User: What is the target, and where is the site? Here are the starting sequences.

Target: MDYRLLRINSQLDYSMGAMFTVTTNVHDPGPVIQVRHLCYTLEDEFREVKVRKETRISSGTYELKLRTEGLLNSRYQLRFNDIHEGMIWLQNVPNFKWIYLHCGNDDDDTDGCILVGSYLRLNKVLNSRTTYRAIYPGIVENIKSGPTYLEIVDYDTPPTPVT

Nanobody binder: QVQLVESGGGLVQAGGSLRLSCAASESPIIGYVIGWFRQAPGPEREFVATIIPILRLTYYRNSVKGRFTISRDNAKNTVYLQMNNMKPEDTAVYYCAAAELGTYITRESYVYWGQGTQVTVSS

Modelled complex:
């Protein structure tokens, strides 16, 4: 099971996308491919050179793991005590250390992380907490079952910053 | 509606390589699932490889995995099948096909077909 985040709309101070799963049973006489939309996403804006708290991560393929340390992990253990098994943590992100999928409402909550929600509205994702609860168990199950990847794909055209 | 034209078929010795092209017109390929199928003598076309350009996903029949590579060039609106280390059992008419992107994509979803290109692998 692999995950895809398609970046579809970018503004000066945020980036919006959609996240999907794809499953395939490949056999003769041919494959059965199932594509499922999981959620919408919000990230910081594109910048060629990282600016702290204002920069989205590079496109590419990232392995997902669980991180069970740190303040955010402790906060999520309390907030989601019935399902939480660690933060969903992107591996080997260039120029960033702790990049997660998590809940939050706007680009001020991101610091390079990927926020999830059910609806897009201006510079926000909505219903973020409920959406996170809905998608979290499935992602964790895949991580525990074997190597799990998120590929981030750029289909947006970031605006040119005013100098 | 997308229209598809295959090219690049021909005769190759076992162990050799060919590259097939599937040129699309009337619609951009990014909105489709594109597949390569092949038909040897017999009633059925068999799946070879598929690409979902918008999701950057590829899938291969097990017998060609590691030997064949499907790719795309959006600027030329073209999908390619690079066939390496070819074997006599790869001999077939190769077809490019397209399905509209949807929640479920099956063999029946491929409704736009090219006319095919002959590939022959000699021993």
């Amino acid at each position: 099971m692999d995950y895809r985040l398609l970046r579809i709309n970018s503004q000066l101070d945020y980036s919006m996308g959609a996240m999907f799963t794809v499953t395939t049973n490949v056999h003769d006489p041919g494959p059965v491919i199932q594509v499922r939309h999981l959620c919408y996403t919000l990230e910081d804006e594109f910048r060629e050179v990282k600016v702290r708290k204002e920069t989205r991560i590079s496109s590419g393929t990232y392995e997902l793991k669980l991180r069970t340390e740190g303040l955010l992990n402790s906060r999520y253990q309390l907030r989601f005590n019935d399902i939480h098994e660690g933060m969903i943590w992107l591996q080997n992100v260039p120029n960033f250390k702790w990049i997660y999928l998590h809940c939050g409402n706007d680009d001020d909550d991101t610091d390079g992380c990927i926020l999830v929600g059910s609806y897009l509205r201006l510079n926000k994702v909505l219903n973020s907490r409920t959406t996170y609860r809905a998608i979290y168990p499935g992602i964790v199950e895949n991580i525990k079952s074997g190597p799990t990847y998120l590929e981030i794909v750029d289909y947006d055209t970031p605006p040119t910053p005013v100098t | 509606q997308v229209q598809l034209v295959e090219s690049g078929g021909g005769l190759v010795q076992a162990g050799g390589s060919l590259r097939l092209s599937c040129a699309a017109s009337e619609s951009p390929i990014i909105g489709y699932v594109i597949g390569w199928f092949r038909q040897a003598p017999g009633p059925e076309r068999e799946f070879v490889a598929t690409i979902i350009p918008i999701l950057r996903l590829t899938y291969y029949r097990n017998s060609v995995k590691g030997r064949f590579t499907i790719s795309r060039d959006n600027a030329k609106n073209t999908v390619y099948l690079q066939m390496n280390n070819m074997k006599p059992e790869d001999t077939a008419v190769y077809y490019c096909a397209a399905a509209e992107l949807g929640t479920y994509i099956t063999r029946e979803s491929y409704v736009y077909w090219g006319q095919g290109t002959q590939v022959t692998v000699s021993s």

Advisor: It is a bacterial DUF5675 domain-containing protein, possibly just one domain. The site spans strands carrying Arg4, Leu6, Val22, Ile33, Val35 and Glu151, plus loop residues including Pro29 and Tyr155. Nanobody numbering is sequential along the chain. Every structure and outcome here is a computer prediction, not a laboratory measurement.

User: Is predicted binding up, down or flat after Leu55Ile + Tyr59Lys?

Advisor: Down. In the parent, the best design so far, CDR2's Leu55 packs against target Leu6 and Val35 and makes a backbone hydrogen bond to Arg4. Tyr59 hydrogen-bonds to target Thr24 and touches Ile33. The variant cannot be placed reliably, and either mutation could be responsible.

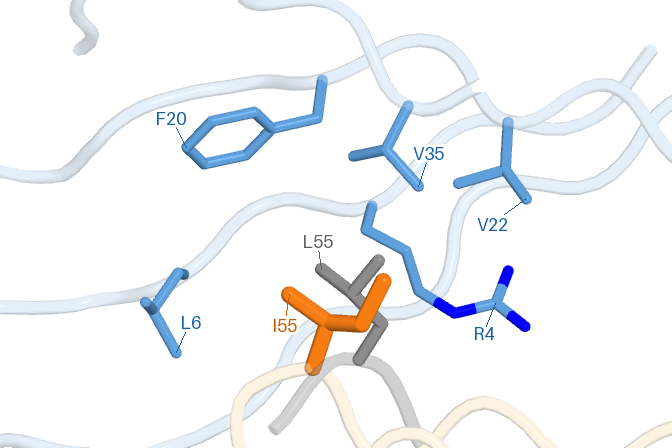
Leu55Ile, old side chain gray and new orange, with target Arg4, Leu6, Phe20, Val22 and Val35 in blue. Here and below, any dashes link polar atoms that lie close in one sampled model; the text counts only contacts that most of the models share.

User: What is the predicted verdict on Arg56Gly?

Advisor: Detrimental. This CDR2 arginine forms a salt bridge with target Glu151 and rests against Val153. Glycine has no side chain for either job and may loosen the loop. No dependable pose emerges.

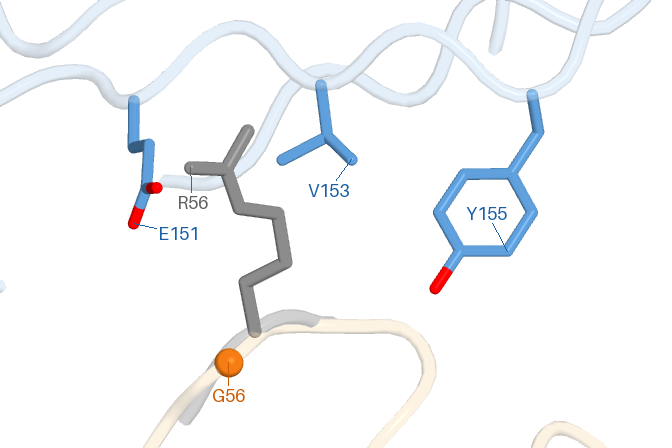
Arg56Gly with target Glu151, Val153 and Tyr155.

User: Is binding expected to be tighter or looser after Leu57Asn?

Advisor: Tighter, so this becomes the parent. In CDR2, leucine only packs against target Arg4 and Val22. Asparagine keeps the Val22 contact and hydrogen-bonds to Arg4. A polar partner probably suits that charged residue, outweighing losses elsewhere, including binder Tyr59's bond to target Thr24.

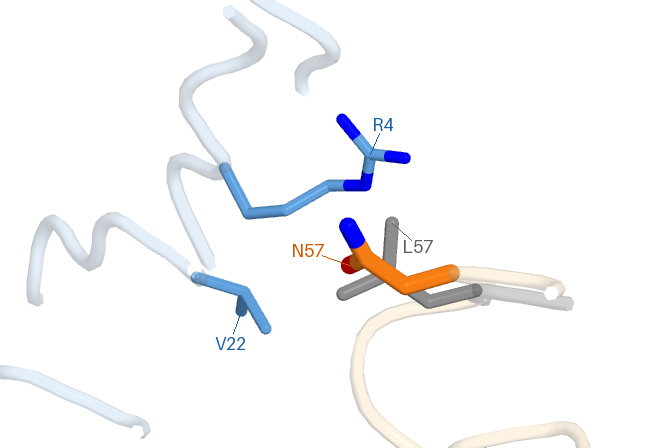
Leu57Asn with target Arg4 and Val22.

User: How does Thr103Trp compare with the parent in predicted binding?

Advisor: It binds more weakly. Both residues at this CDR3 position make a backbone-to-backbone hydrogen bond with target Val35. The large indole gains no contact, but the contacts don't explain the decline.

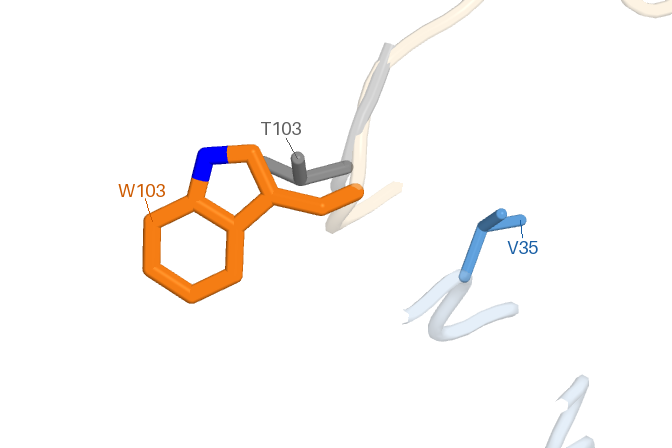
Thr103Trp with target Val35.

User: Arg56Glu: does computed binding go up, down or stay flat?

Advisor: Far down. Arginine's salt bridge to target Glu151 gives way to a like charge, and the model finds no convincing pose. Repulsion could explain why this is more damaging than glycine.

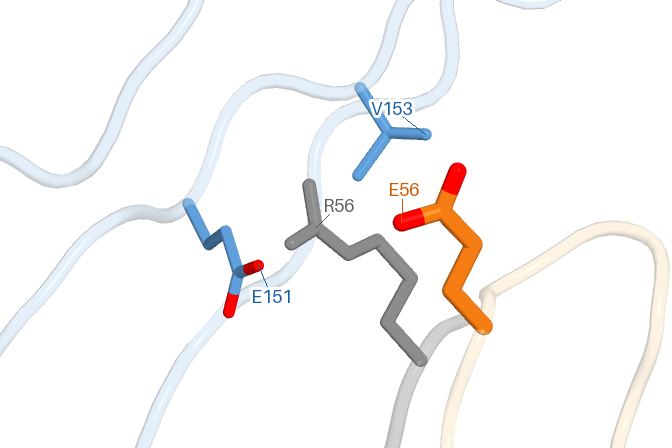
Arg56Glu with target Glu151 and Val153.

User: And the modelled verdict on Leu55Ile + Thr103Val?

Advisor: Strongly detrimental. The parent's Leu55 nestles among target Arg4, Leu6, Phe20 and Val35, while Thr103 bonds to Val35's backbone. The variant's placement is uncertain. Leu55Ile recurs from the first round, making it a suspect, though it is again accompanied.

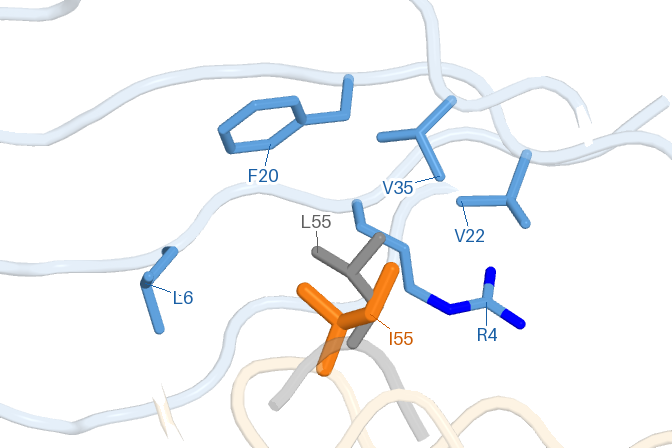
Leu55Ile with target Arg4, Leu6, Phe20, Val22 and Val35.

User: Tighter or looser predicted binding with Thr103Pro + Arg107Tyr?

Advisor: Tighter, and both carry forward. Pro103 keeps the backbone bond to target Val35 and may stiffen CDR3. In the same loop, Tyr107 gives up arginine's hydrogen bond to target Pro29's backbone but lies against both Pro29 and Gly30, a plausible seat for a flat ring. Framework Phe47 also gains a backbone bond to target Asp28. Neither mutation can be credited separately.

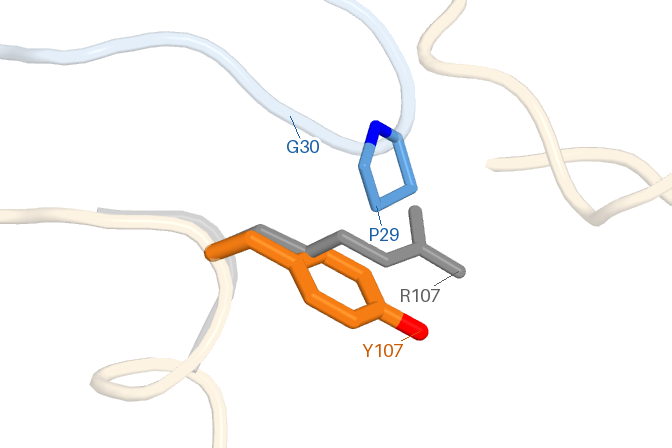
Arg107Tyr with target Pro29 and Gly30.

User: Describe the expected binding of Arg56Asn + Tyr59Phe + Leu101Met + Ile105Tyr relative to the parent.

Advisor: It binds about as well, so the parent stays. Asn56 replaces the salt bridge to target Glu151 with a hydrogen bond. Phe59 keeps target Thr24 and trades Val22 for Val26 and Pro31. In CDR3, Met101 loses leucine's marginal touch on target Val35, while Tyr105 preserves the packing and backbone bond with Ile33. Gains and losses may cancel.

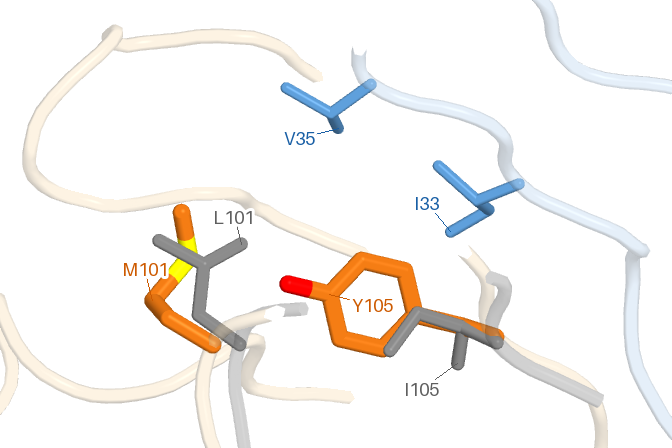
Ile105Tyr and Leu101Met with target Ile33 and Val35.

User: Up, down or flat for predicted binding with Asn57Leu + Tyr107Leu?

Advisor: Down. Leu57 still packs against target Arg4 and Val22 but loses the hydrogen bond to Arg4. Leu107 reaches target Pro29 but no longer Gly30. Undoing the helpful Leu57Asn probably contributes, though losing the ring may matter too.

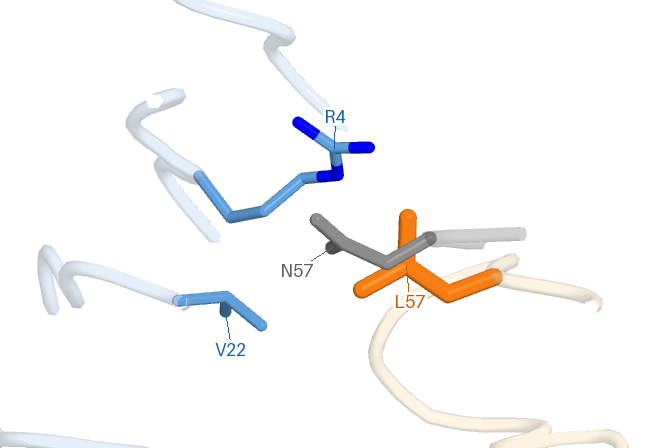
Asn57Leu with target Arg4 and Val22.

User: What verdict do the predictions give Pro53Val + Arg56Asn + Tyr104Arg + Thr106Val?

Advisor: Beneficial, giving a new parent. In CDR2, Val53 loses proline's backbone bond to target Tyr155, and Asn56 only grazes Glu151, without the salt bridge. In CDR3, Arg104 merely brushes target Val32 and Gln34, where tyrosine packs. Val106 settles against Val32 more fully than threonine, a sensible hydrophobic match, and binder Ile30 gains contact with target Tyr155. With so much lost, the contacts don't clearly explain the improvement.

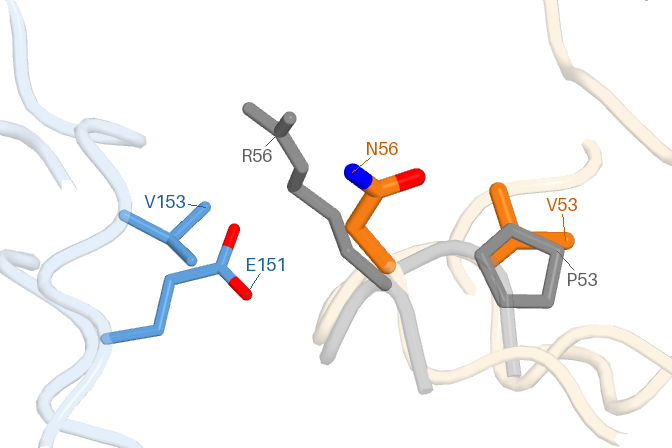
Arg56Asn and Pro53Val with target Glu151 and Val153.

User: Does Tyr32Phe make modelled binding tighter or looser?

Advisor: Tighter, and it is kept. Neither residue at this CDR1 position touches the target consistently. Elsewhere, binder Arg61 loses its salt bridge to target Asp28, and Tyr107 its contact with Gly30. The contacts don't account for the gain; removing the hydroxyl might alter the nanobody's own loop packing.

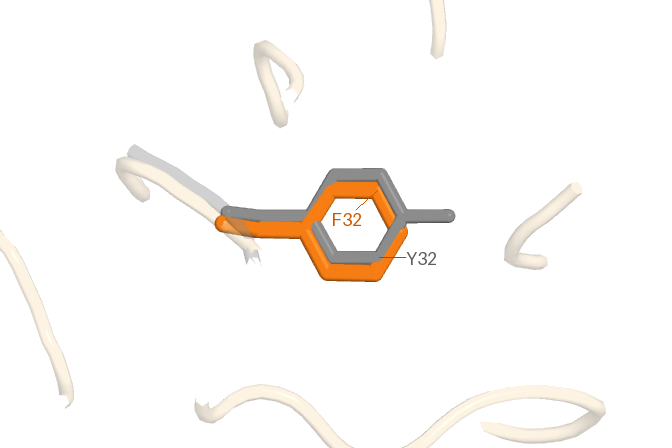
Tyr32Phe, with no target residue near enough to draw.

User: How is Leu55Ile alone predicted to bind, compared with the parent?

Advisor: Much more weakly. Isoleucine still touches target Arg4 and Leu6 but loses Phe20 and the backbone bond to Arg4. Neighboring binder Asn56 also loses the hydrogen bond it makes to target Glu151 in this parent. Branching closer to the backbone probably fits this spot poorly, consistent with both earlier rounds containing the mutation.

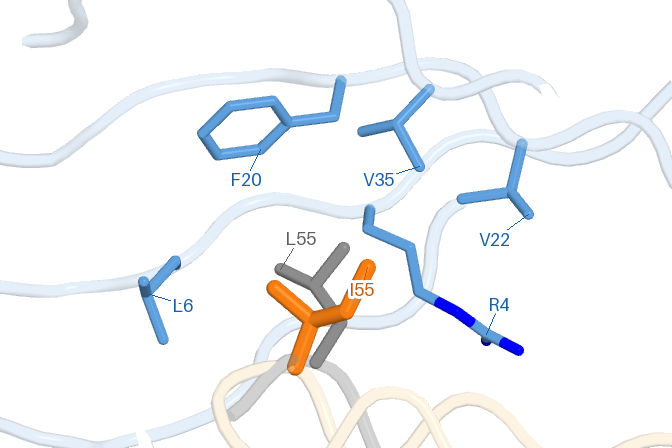
Leu55Ile with target Arg4, Leu6, Phe20, Val22 and Val35.

User: After Ile54Asp + Tyr107Leu, is expected binding up, down or flat?

Advisor: Sharply down. CDR2's Ile54 packs against target Leu6 and Tyr155, whereas aspartate hardly reaches Leu6 and Val153. Leu107 leaves target Pro29 and just skims Pro31. A charge on that hydrophobic patch is probably costly, but the two effects can't be separated.

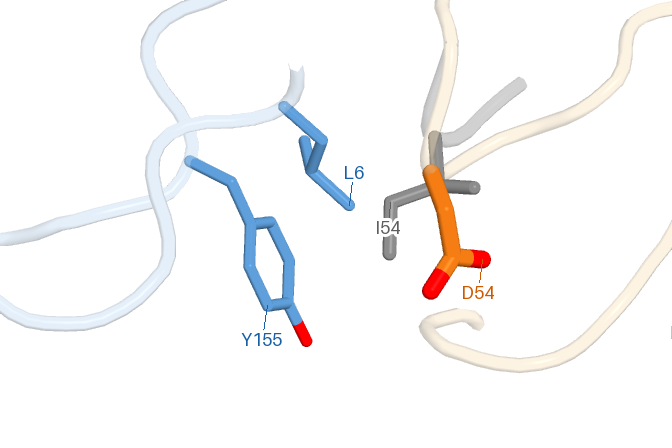
Ile54Asp with target Leu6 and Tyr155.

User: What is the computed verdict on Val53Ser + Asn57Leu?

Advisor: Strongly detrimental. Ser53 gains a backbone bond to target Tyr155, which valine lacks. Leu57 keeps its packing but loses the hydrogen bond that asparagine now makes to target Asp2. Binder Thr50 and Ile52 also lose contact with target Ile33 and Val22, respectively. The result fits a polar preference at 57, although serine may share the blame.

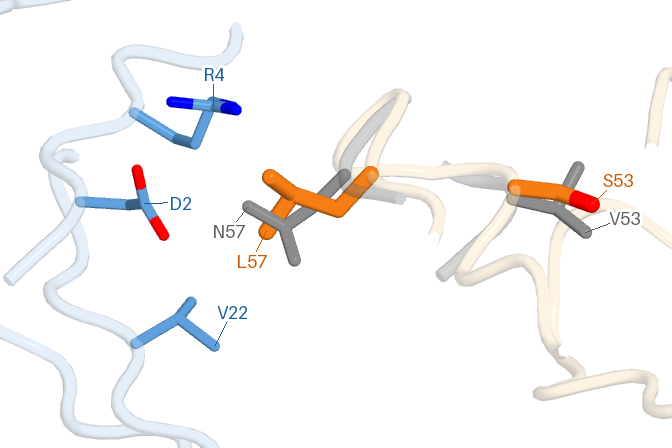
Asn57Leu and Val53Ser with target Asp2, Arg4 and Val22.

User: Tighter or looser in the predictions after Ile52Met?

Advisor: Much looser. CDR2's Ile52 packs against target Val22 and Ile33, while methionine touches Val35 instead. Binder Thr50 loses target Ile33, and Asn57 its bond to Asp2. The longer, flexible side chain seems to disturb the surrounding fit.

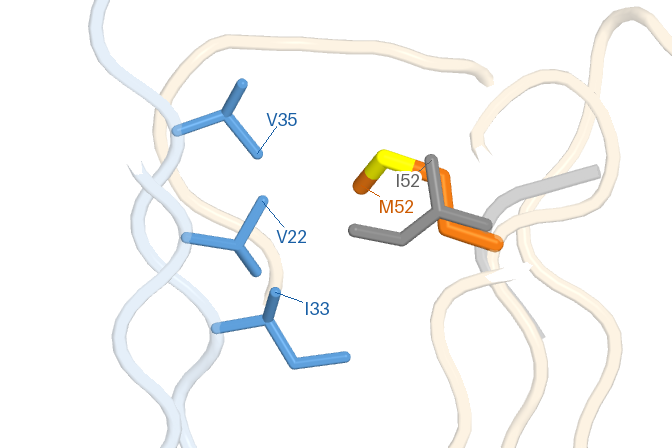
Ile52Met with target Val22, Ile33 and Val35.

User: Which design is best overall?

Advisor: The one from the Tyr32Phe round, carrying Tyr32Phe + Pro53Val + Arg56Asn + Leu57Asn + Thr103Pro + Tyr104Arg + Thr106Val + Arg107Tyr. Its predicted binding is far better than the start's, with a confidently modelled interface.

Its sequence: QVQLVESGGGLVQAGGSLRLSCAASESPIIGFVIGWFRQAPGPEREFVATIIVILNNTYYRNSVKGRFTISRDNAKNTVYLQMNNMKPEDTAVYYCAAAELGPRIVYESYVYWGQGTQVTVSS

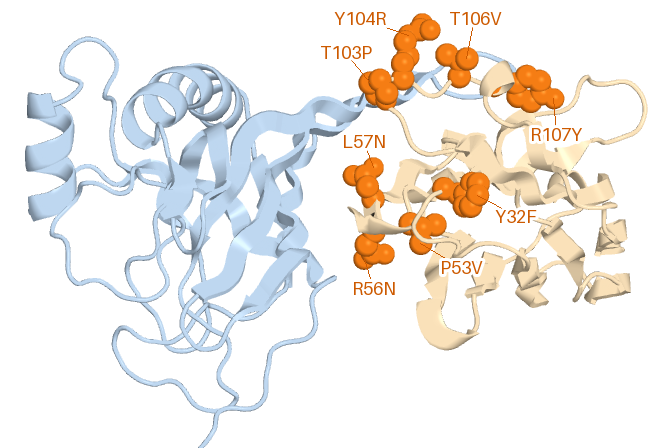
The whole final complex, target pale blue and binder pale orange, with side chains that differ from the start as orange spheres.

User: So what does this target want from a binder?

Advisor: The predictions favor a closely fitted hydrophobic CDR2: Ile52 against target Val22 and Ile33, Leu55 against Leu6 and Phe20, and probably Ile54 against Leu6 and Tyr155. Beside these, they favor polar partners for the target's charges: Asn57 near Asp2 and Arg4, and asparagine or arginine at 56 facing Glu151.

Binder positions 103 and 105 hold the backbone of target Val35 and Ile33, while framework Phe47 and Tyr107 cover the loop around target Pro29. Pro103, Val106 and Tyr107 are favored only as parts of combinations. Phe32 helps without steady target contact.

The predictions argue against Met52, Ile55, Gly56, Glu56, Leu57 and Trp103 in the binder and, less certainly, Asp54 and Leu107. Even swapping leucine for its isomer can be costly here, so shape appears to matter as much as hydrophobicity.